# Mutating a nanobody against a Lokiarchaeota ferredoxin domain

The nanobody covered a two-part surface on a (2Fe-2S) ferredoxin domain-containing protein from Candidatus Lokiarchaeota: a helix with an acidic face, and beside it a strand and loops bearing cysteines and hydrophobic side chains. All structures and outcomes here were computed rather than measured, so real binding may differ.

Target sequence: MAKIDLKICCGMNCLAHGGQELLDLVEDNPKYESFIDLTCVECQNTCGERGYNSPVVVINNQVYSNMTAQHLMKLLDKLINDLVAK

Starting nanobody: QVQLVESGGGLVQPRGSLRLSCAASGFISSIRFISWYRQAPGKEREMVSTIVFREDITNYSDSVKGRFTISRDNAKNTVYLHMNSLKPEDTAVYYCNARQRGQYPWGQGTQVTVSS

Computed backbone of the complex, before any changes:
Amino acid sequence: MAKIDLKICCGMNCLAHGGQELLDLVEDNPKYESFIDLTCVECQNTCGERGYNSPVVVINNQVYSNMTAQHLMKLLDKLINDLVAK
Amino acid sequence: QVQLVESGGGLVQPRGSLRLSCAASGFISSIRFISWYRQAPGKEREMVSTIVFREDITNYSDSVKGRFTISRDNAKNTVYLHMNSLKPEDTAVYYCNARQRGQYPWGQGTQVTVSS
């Protein structure tokens, strides 16, 4: 079964501006471990504007800026529900 | 629980070099990344450099980029901060910090003093 591809920007600005909280949310919840392929990526053009739009994530090739823990959880929960519903 | 111990600080002349060590012990297998922070008197603690273990990504603040290098020795469970071209502005207590499954253990810090 295909997993949800989640890339979190692990550059200095993103880690300093909420990126660590996003990592915690995903890695500390066993529910996500079976459904989410989490990787850290360098802060580059794919992560949006320099620092201004931190934290940046990419979910299944869709870029999200200014991501919050609450918004990320809602997105991931919806994507997981869509996968298991068939 | 992970314990971190910093070492290698000291007094050094301008343009000198030092190597700081951050030795990790305990349950280390799930450490996601280790960061070096520093805090000068009267200033806020600032992140200096980070190494992300699985992806092997290294990051540096603009103030140290090109002068500092972060590396690791997995056999010794130790992360290093190689500091070159040191300036009086680099004088601070240097701390290492780890991210591990919602825990953020800190070391006790090691003093680096660059004479003016």

Numbering runs sequentially along each chain, without an antibody scheme. Initially, the binder's CDR2 lay along target L38 to E42 and reached C10 to M12, where framework residue M47 also packed. CDR1 and CDR3 faced target L15 and the helix carrying Q20, L23, D24 and E27. Each design was made from the baseline, meaning the best sequence so far, and compared with it.

## Design 1: E55H

With E55H in place, predicted binding was weaker than for the baseline. The binder's E55, in CDR2, had packed on target C40 and hydrogen-bonded to its backbone. The variant could not be placed reliably, so its contacts were unknown, but a shorter, mostly neutral histidine may be a poor substitute for a carboxylate at a backbone NH.

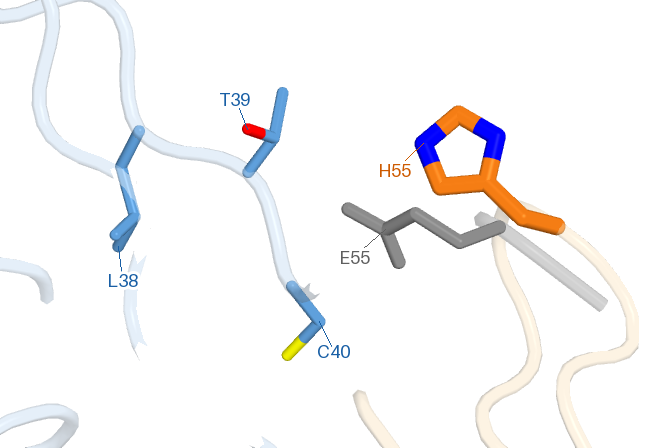
E55H overlaid on the baseline pose near target L38, T39 and C40, with the old side chain gray, the new one orange and target residues blue. Only one of the repeated predictions is pictured each time, with dashes for its possible hydrogen bonds; the description keeps to bonds found in a majority of the models.

## Design 2: T50R+E55F

The T50R+E55F variant's predicted affinity was lower than the baseline's. Binder T50, also in CDR2, had only grazed target M12 and L15. No dependable pose emerged. Arginine may have been unwelcome beside those greasy residues, and phenylalanine cannot reproduce the E55 hydrogen bond, so either mutation could have been responsible.

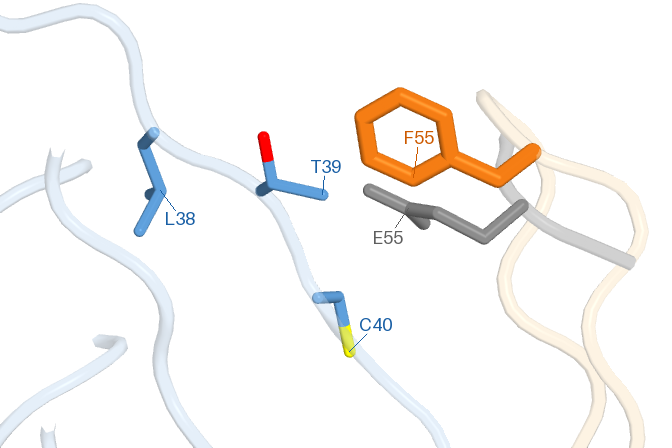
E55F beside target L38, T39 and C40.

## Design 3: R32F+T50W

With R32F+T50W, the binder likely ranked far below the baseline. Phenylalanine removed the CDR1 charge that had formed a salt bridge with target E27, while tryptophan put a large ring where threonine had sat near target M12 and L15. Crowding was a plausible cause, although the binding mode was too uncertain to show it.

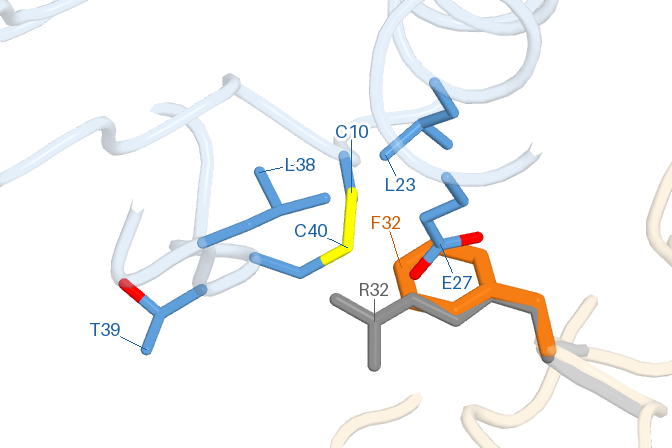
R32F superimposed on the baseline pose, with target L23, E27, L38 and C40.

## Design 4: R54Y+I57L

R54Y+I57L was expected to weaken the complex. In CDR2, R54 had hydrogen-bonded to the backbone of target L38, and I57 had rested on target C40, V41 and E42. The new arrangement was unresolved. Tyrosine lacks arginine's flexible reach and leucine branches differently from isoleucine, so either might have disturbed the fit along the strand.

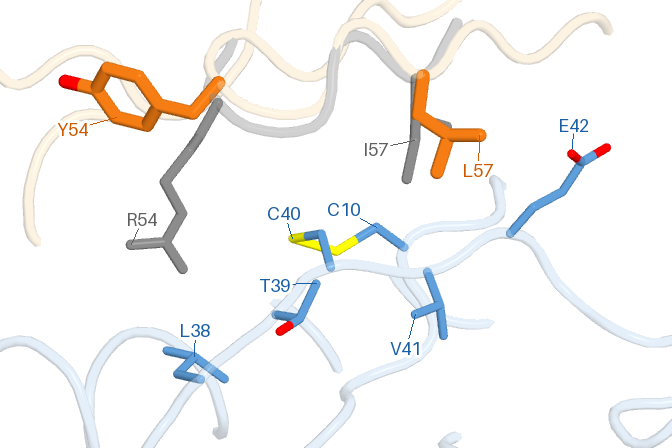
R54Y+I57L along target L38 to E42.

## Design 5: R32G

R32G left predicted binding about unchanged, and the baseline stayed. Glycine gave up the salt bridge to target E27 and made no consistent contact of its own. That bridge therefore seemed dispensable, perhaps because binder R99 also paired with E27 in the baseline. By extension, losing it was probably not the whole explanation for design 3.

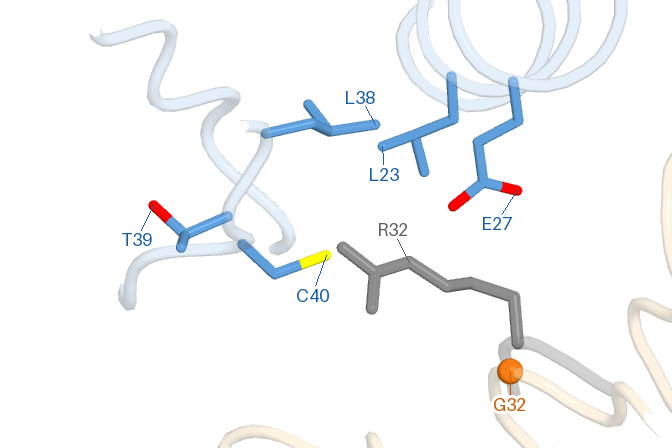
R32G near target L23, E27, L38 and C40.

## Design 6: E55I

With E55I in place, modelled binding fell below the baseline's. Isoleucine could in principle pack on target C40 as glutamate had, but its side chain cannot hydrogen-bond to the backbone there. Although no trustworthy pose was found, the result suggested that hydrophobic contact alone was insufficient.

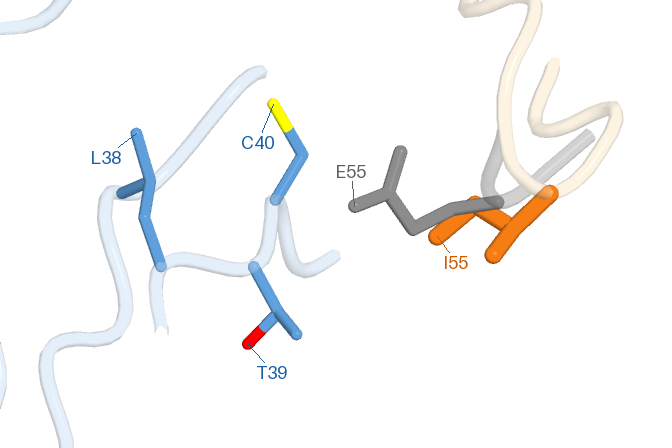
E55I laid onto the baseline pose beside target L38, T39 and C40.

## Design 7: R101T+Y104F

Predicted affinity for R101T+Y104F was lower than for the baseline. In CDR3, R101 had only brushed target E27 and D28, whereas Y104 had packed on Q20 and D24 and hydrogen-bonded to D24. The variant's placement remained doubtful. Removing both a positive charge and a hydroxyl presumably made the loop less suited to the acidic helix.

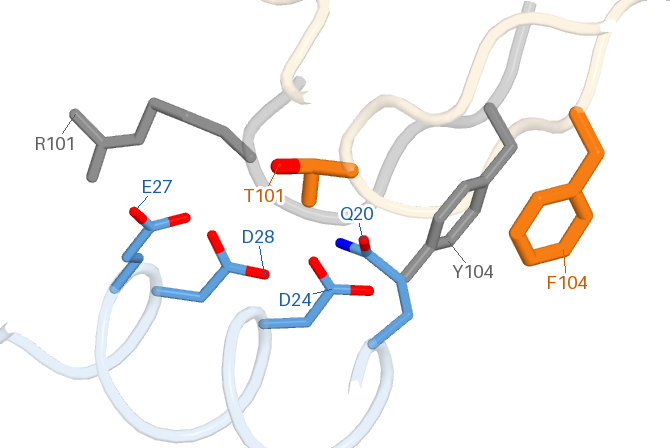
R101T+Y104F opposite target Q20, D24, E27 and D28.

## Design 8: R32Y+Y104F

R32Y+Y104F likely placed the binder below the baseline. It removed the groups behind the salt bridge to target E27 and the hydrogen bond to D24, and gave no reliable complex. Since R32G had been tolerated, suspicion fell on the missing hydroxyl at binder position 104 or the added ring at 32.

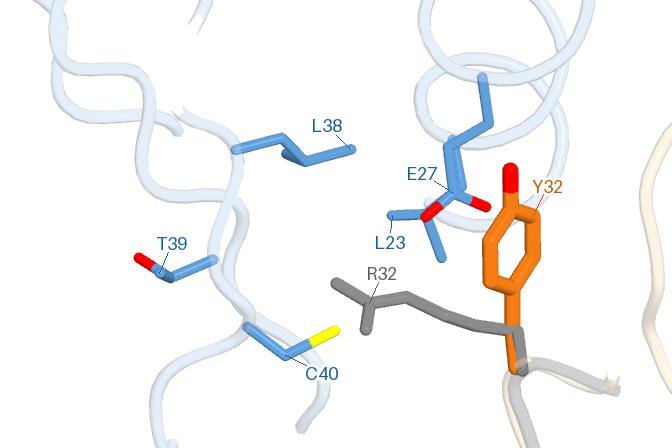
R32Y overlaid on the baseline pose near target L23, E27, L38 and C40.

## Design 9: R32K+N59F

R32K+N59F was expected to weaken the complex severely. Lysine preserved the charge facing target E27. The binder's N59, in CDR2, had hydrogen-bonded to the backbone of target C10 and packed on G11 and M12. A bulky, nonpolar ring against that loop seemed the likelier problem, though N59F was never tested alone and the new contacts could not be established.

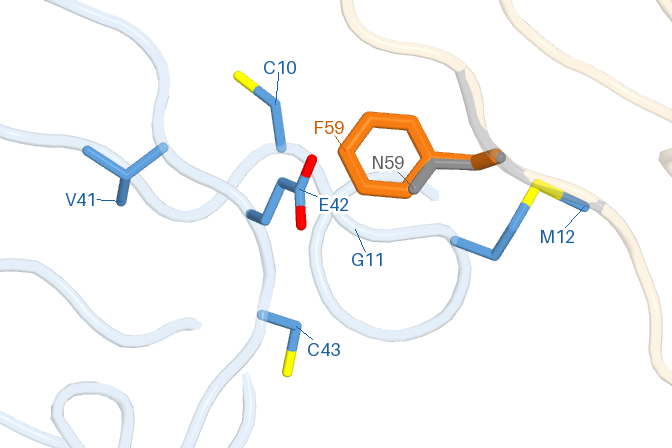
N59F superimposed on the baseline pose beside target C10, G11 and M12.

## Design 10: E55V

E55V weakened predicted binding and left the binder without a well-defined pose. Valine is short and nonpolar, so it could not replace glutamate's hydrogen bond to the target C40 backbone. With histidine and isoleucine also scoring worse, the position appeared to need glutamate's reach and polarity more than a particular bulk.

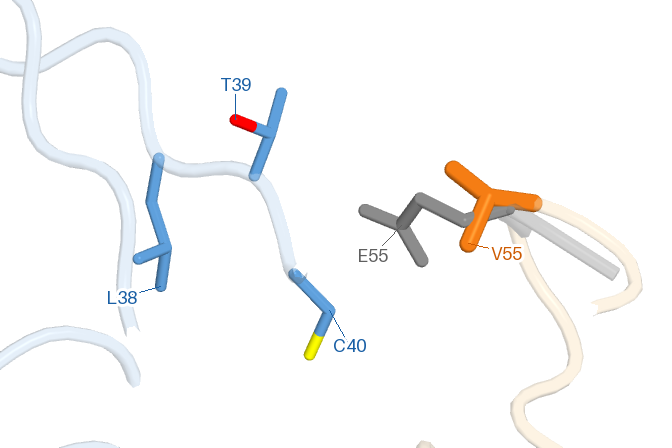
E55V laid onto the baseline pose near target L38, T39 and C40.

## Design 11: T50L+Y104H

With T50L+Y104H in place, predicted binding was stronger than for the baseline, and both mutations were carried forward. Leucine packed on target M12 and L15, which threonine had scarcely reached, plausibly burying more hydrophobic surface. Histidine gave up tyrosine's packing on Q20 and D24 but kept a hydrogen bond to D24, which phenylalanine could not have made.

Elsewhere, binder R32 gained packing on target L38 and C40, and binder R101 on E27. Binder F33 left target Q20, I57 left C40, and R54 lost its bond to the L38 backbone. Neither mutation could be credited alone.

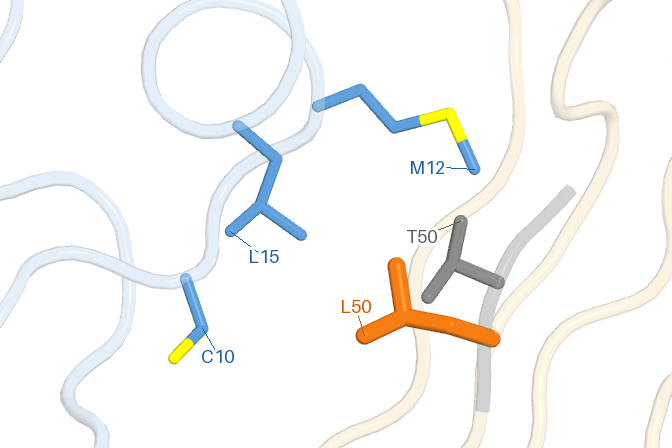
T50L beside target C10, M12 and L15.

## Design 12: E55M+I57K

The computed affinity of E55M+I57K was lower than that of the new baseline. Methionine lost both the hydrogen bond and the packing at target C40. Lysine still touched E42 but no longer V41, and formed no salt bridge. Binder N59 and G102 also lost their hydrogen bonds to target C10 and D28, while F33 moved from L23 to C10. A looser grip on the strand may have shifted the whole interface.

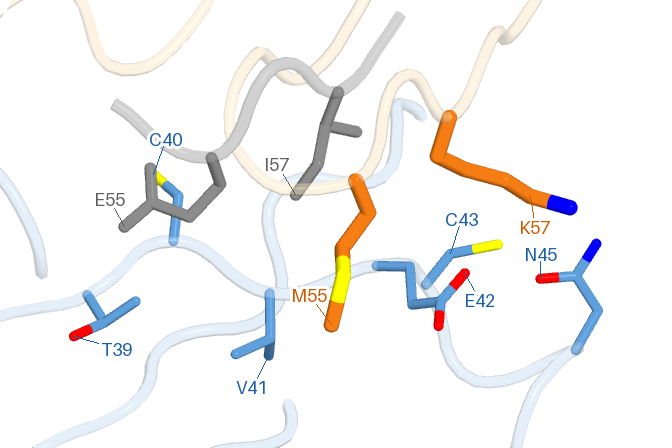
E55M+I57K along target T39, C40, V41 and E42.

## Design 13: F33K+L50H

With F33K+L50H, the binder likely ranked beneath the baseline. F33 in CDR1 had packed on target L15 and L23, and L50 on M12 and L15. The variant had no convincing pose, but placing charged and polar groups against this hydrophobic patch would probably cost hydration without offering partners in return.

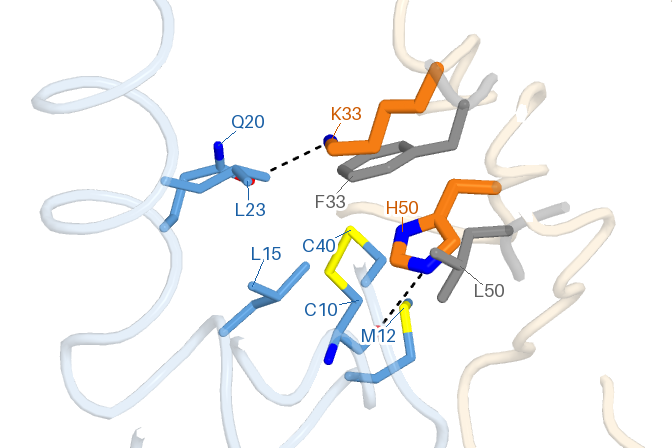
F33K+L50H facing target M12, L15 and L23.

## Design 14: Q100L

Q100L was expected to weaken the complex. The CDR3 glutamine had only skimmed target E27, and leucine found no lasting contact. Its neighbour in the binder, R99, lost a salt bridge to E27. The effect may have come through loop shape, but the contacts did not clearly explain it.

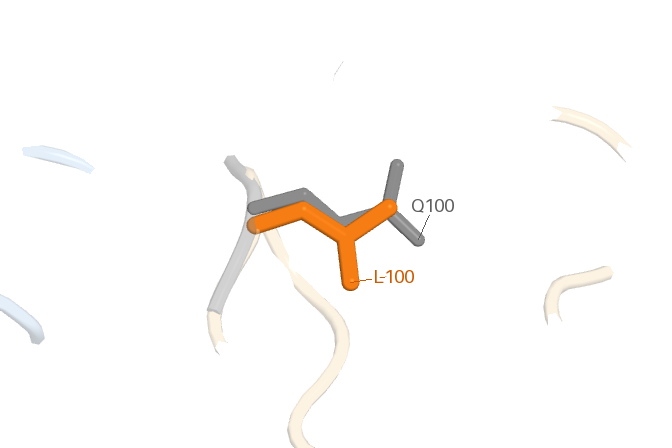
Q100L, with no target residue close enough to be drawn.

## Design 15: F33L+G102R

F33L+G102R strengthened predicted binding and became the baseline. In CDR3, R102 retained glycine's backbone hydrogen bond to target D28, added packing on D28 and P30, and formed a salt bridge with E33. A long, positive side chain seemed well suited to this acidic extension of the site.

L33, by contrast, lost phenylalanine's packing on target L15 and L23, and binder L50 also left L15. Binder I57 regained target C40, and N59 switched its hydrogen bond from the C10 backbone to that of M12. The contacts pointed to G102R as the useful change, though no design separated the two.

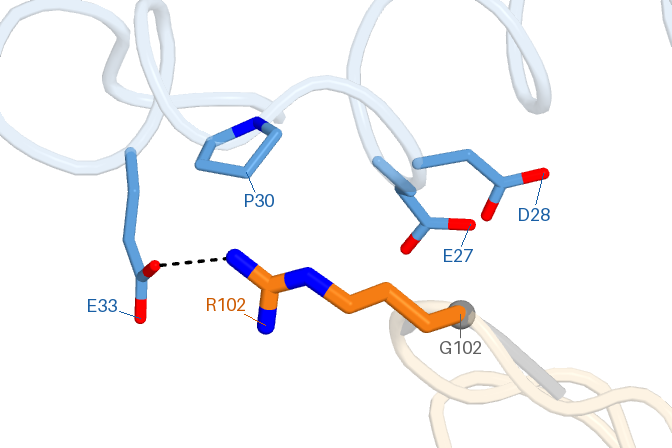
G102R near target E27, D28, P30 and E33.

## Design 16: Q100A

With Q100A in place, modelled binding was stronger than for the baseline, so alanine was kept. Like glutamine before it, alanine hardly touched target D28. Around it, binder H104 gained packing on target D24 and a hydrogen bond to D28. Binder R99 traded its hydrogen bond to Q20 for packing, and R32 stopped packing on E27.

R99 also lost its E27 salt bridge, as it had with Q100L, so that loss alone could not explain the leucine result. A small side chain perhaps let CDR3 settle better than a bulky one.

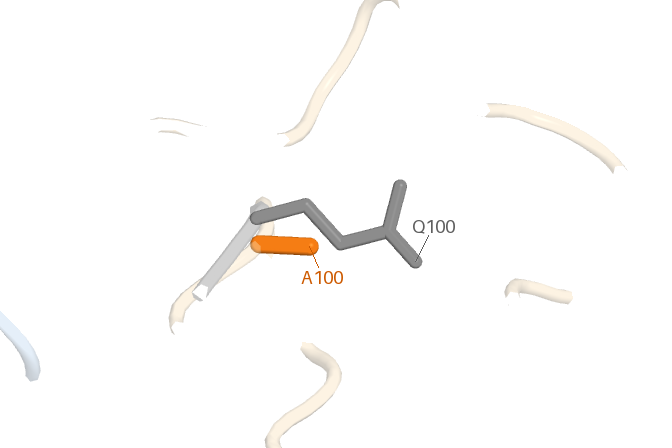
Q100A, with no target residue near enough to appear.

## Design 17: L50W+R102H

Predicted affinity for L50W+R102H was far lower than for the baseline, and no credible pose was obtained. Tryptophan may have been too large where leucine had packed on target M12, echoing design 3. Histidine, shorter and mostly uncharged, was unlikely to preserve arginine's salt bridge to E33 or its reach across D28 and P30. Their separate costs remained unknown.

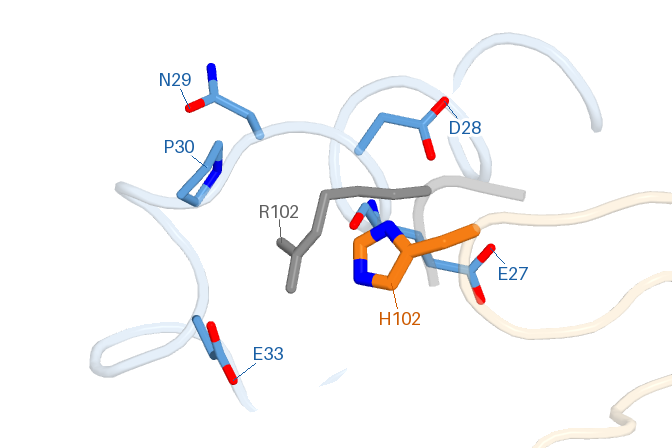
R102H beside target D28, P30 and E33.

## The resulting nanobody

The best overall was design 16, carrying F33L+T50L+Q100A+G102R+Y104H. It was predicted to bind far better than the starting nanobody, with moderate confidence in its interface.

Final sequence: QVQLVESGGGLVQPRGSLRLSCAASGFISSIRLISWYRQAPGKEREMVSLIVFREDITNYSDSVKGRFTISRDNAKNTVYLHMNSLKPEDTAVYYCNARARRQHPWGQGTQVTVSS

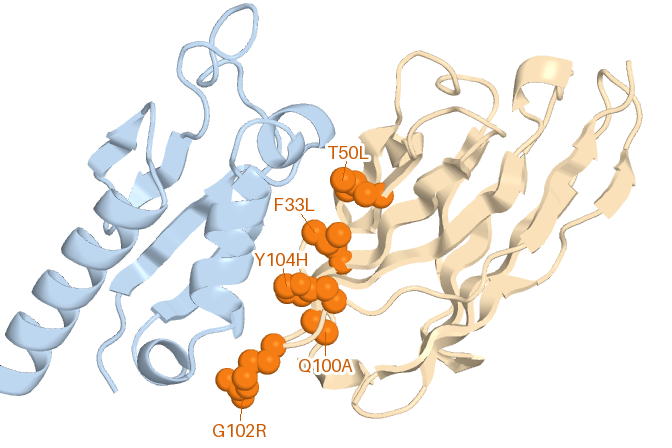
The final complex, with the target pale blue, the binder pale orange and the mutated side chains as orange spheres.

## What this target wants from a binder

Along the target's strand, the predictions favored glutamate at binder position 55, bonded to the C40 backbone, with hydrophobic V52 and I57 packed alongside. Every design replacing E55 fared worse. At target M12, they favored medium-sized hydrophobic side chains, M47 and L50, together with a small hydrogen-bonding residue, N59. Arginine, histidine or tryptophan at 50 and phenylalanine at 59 look best avoided, although each was tested only alongside another mutation.

On the acidic side, the predictions favored a positive, polar CDR3: R99 pairing with target D24, R101 and R102 with E33, and H104 hydrogen-bonding to D28. Designs that removed these charges or put phenylalanine at 104 lost ground, again in paired mutations. Binder R32 bridged to target E27, but was dispensable in the starting design, and position 33 did not need an aromatic ring. At position 100, which made almost no contact, the predictions preferred small alanine to glutamine and disfavored leucine.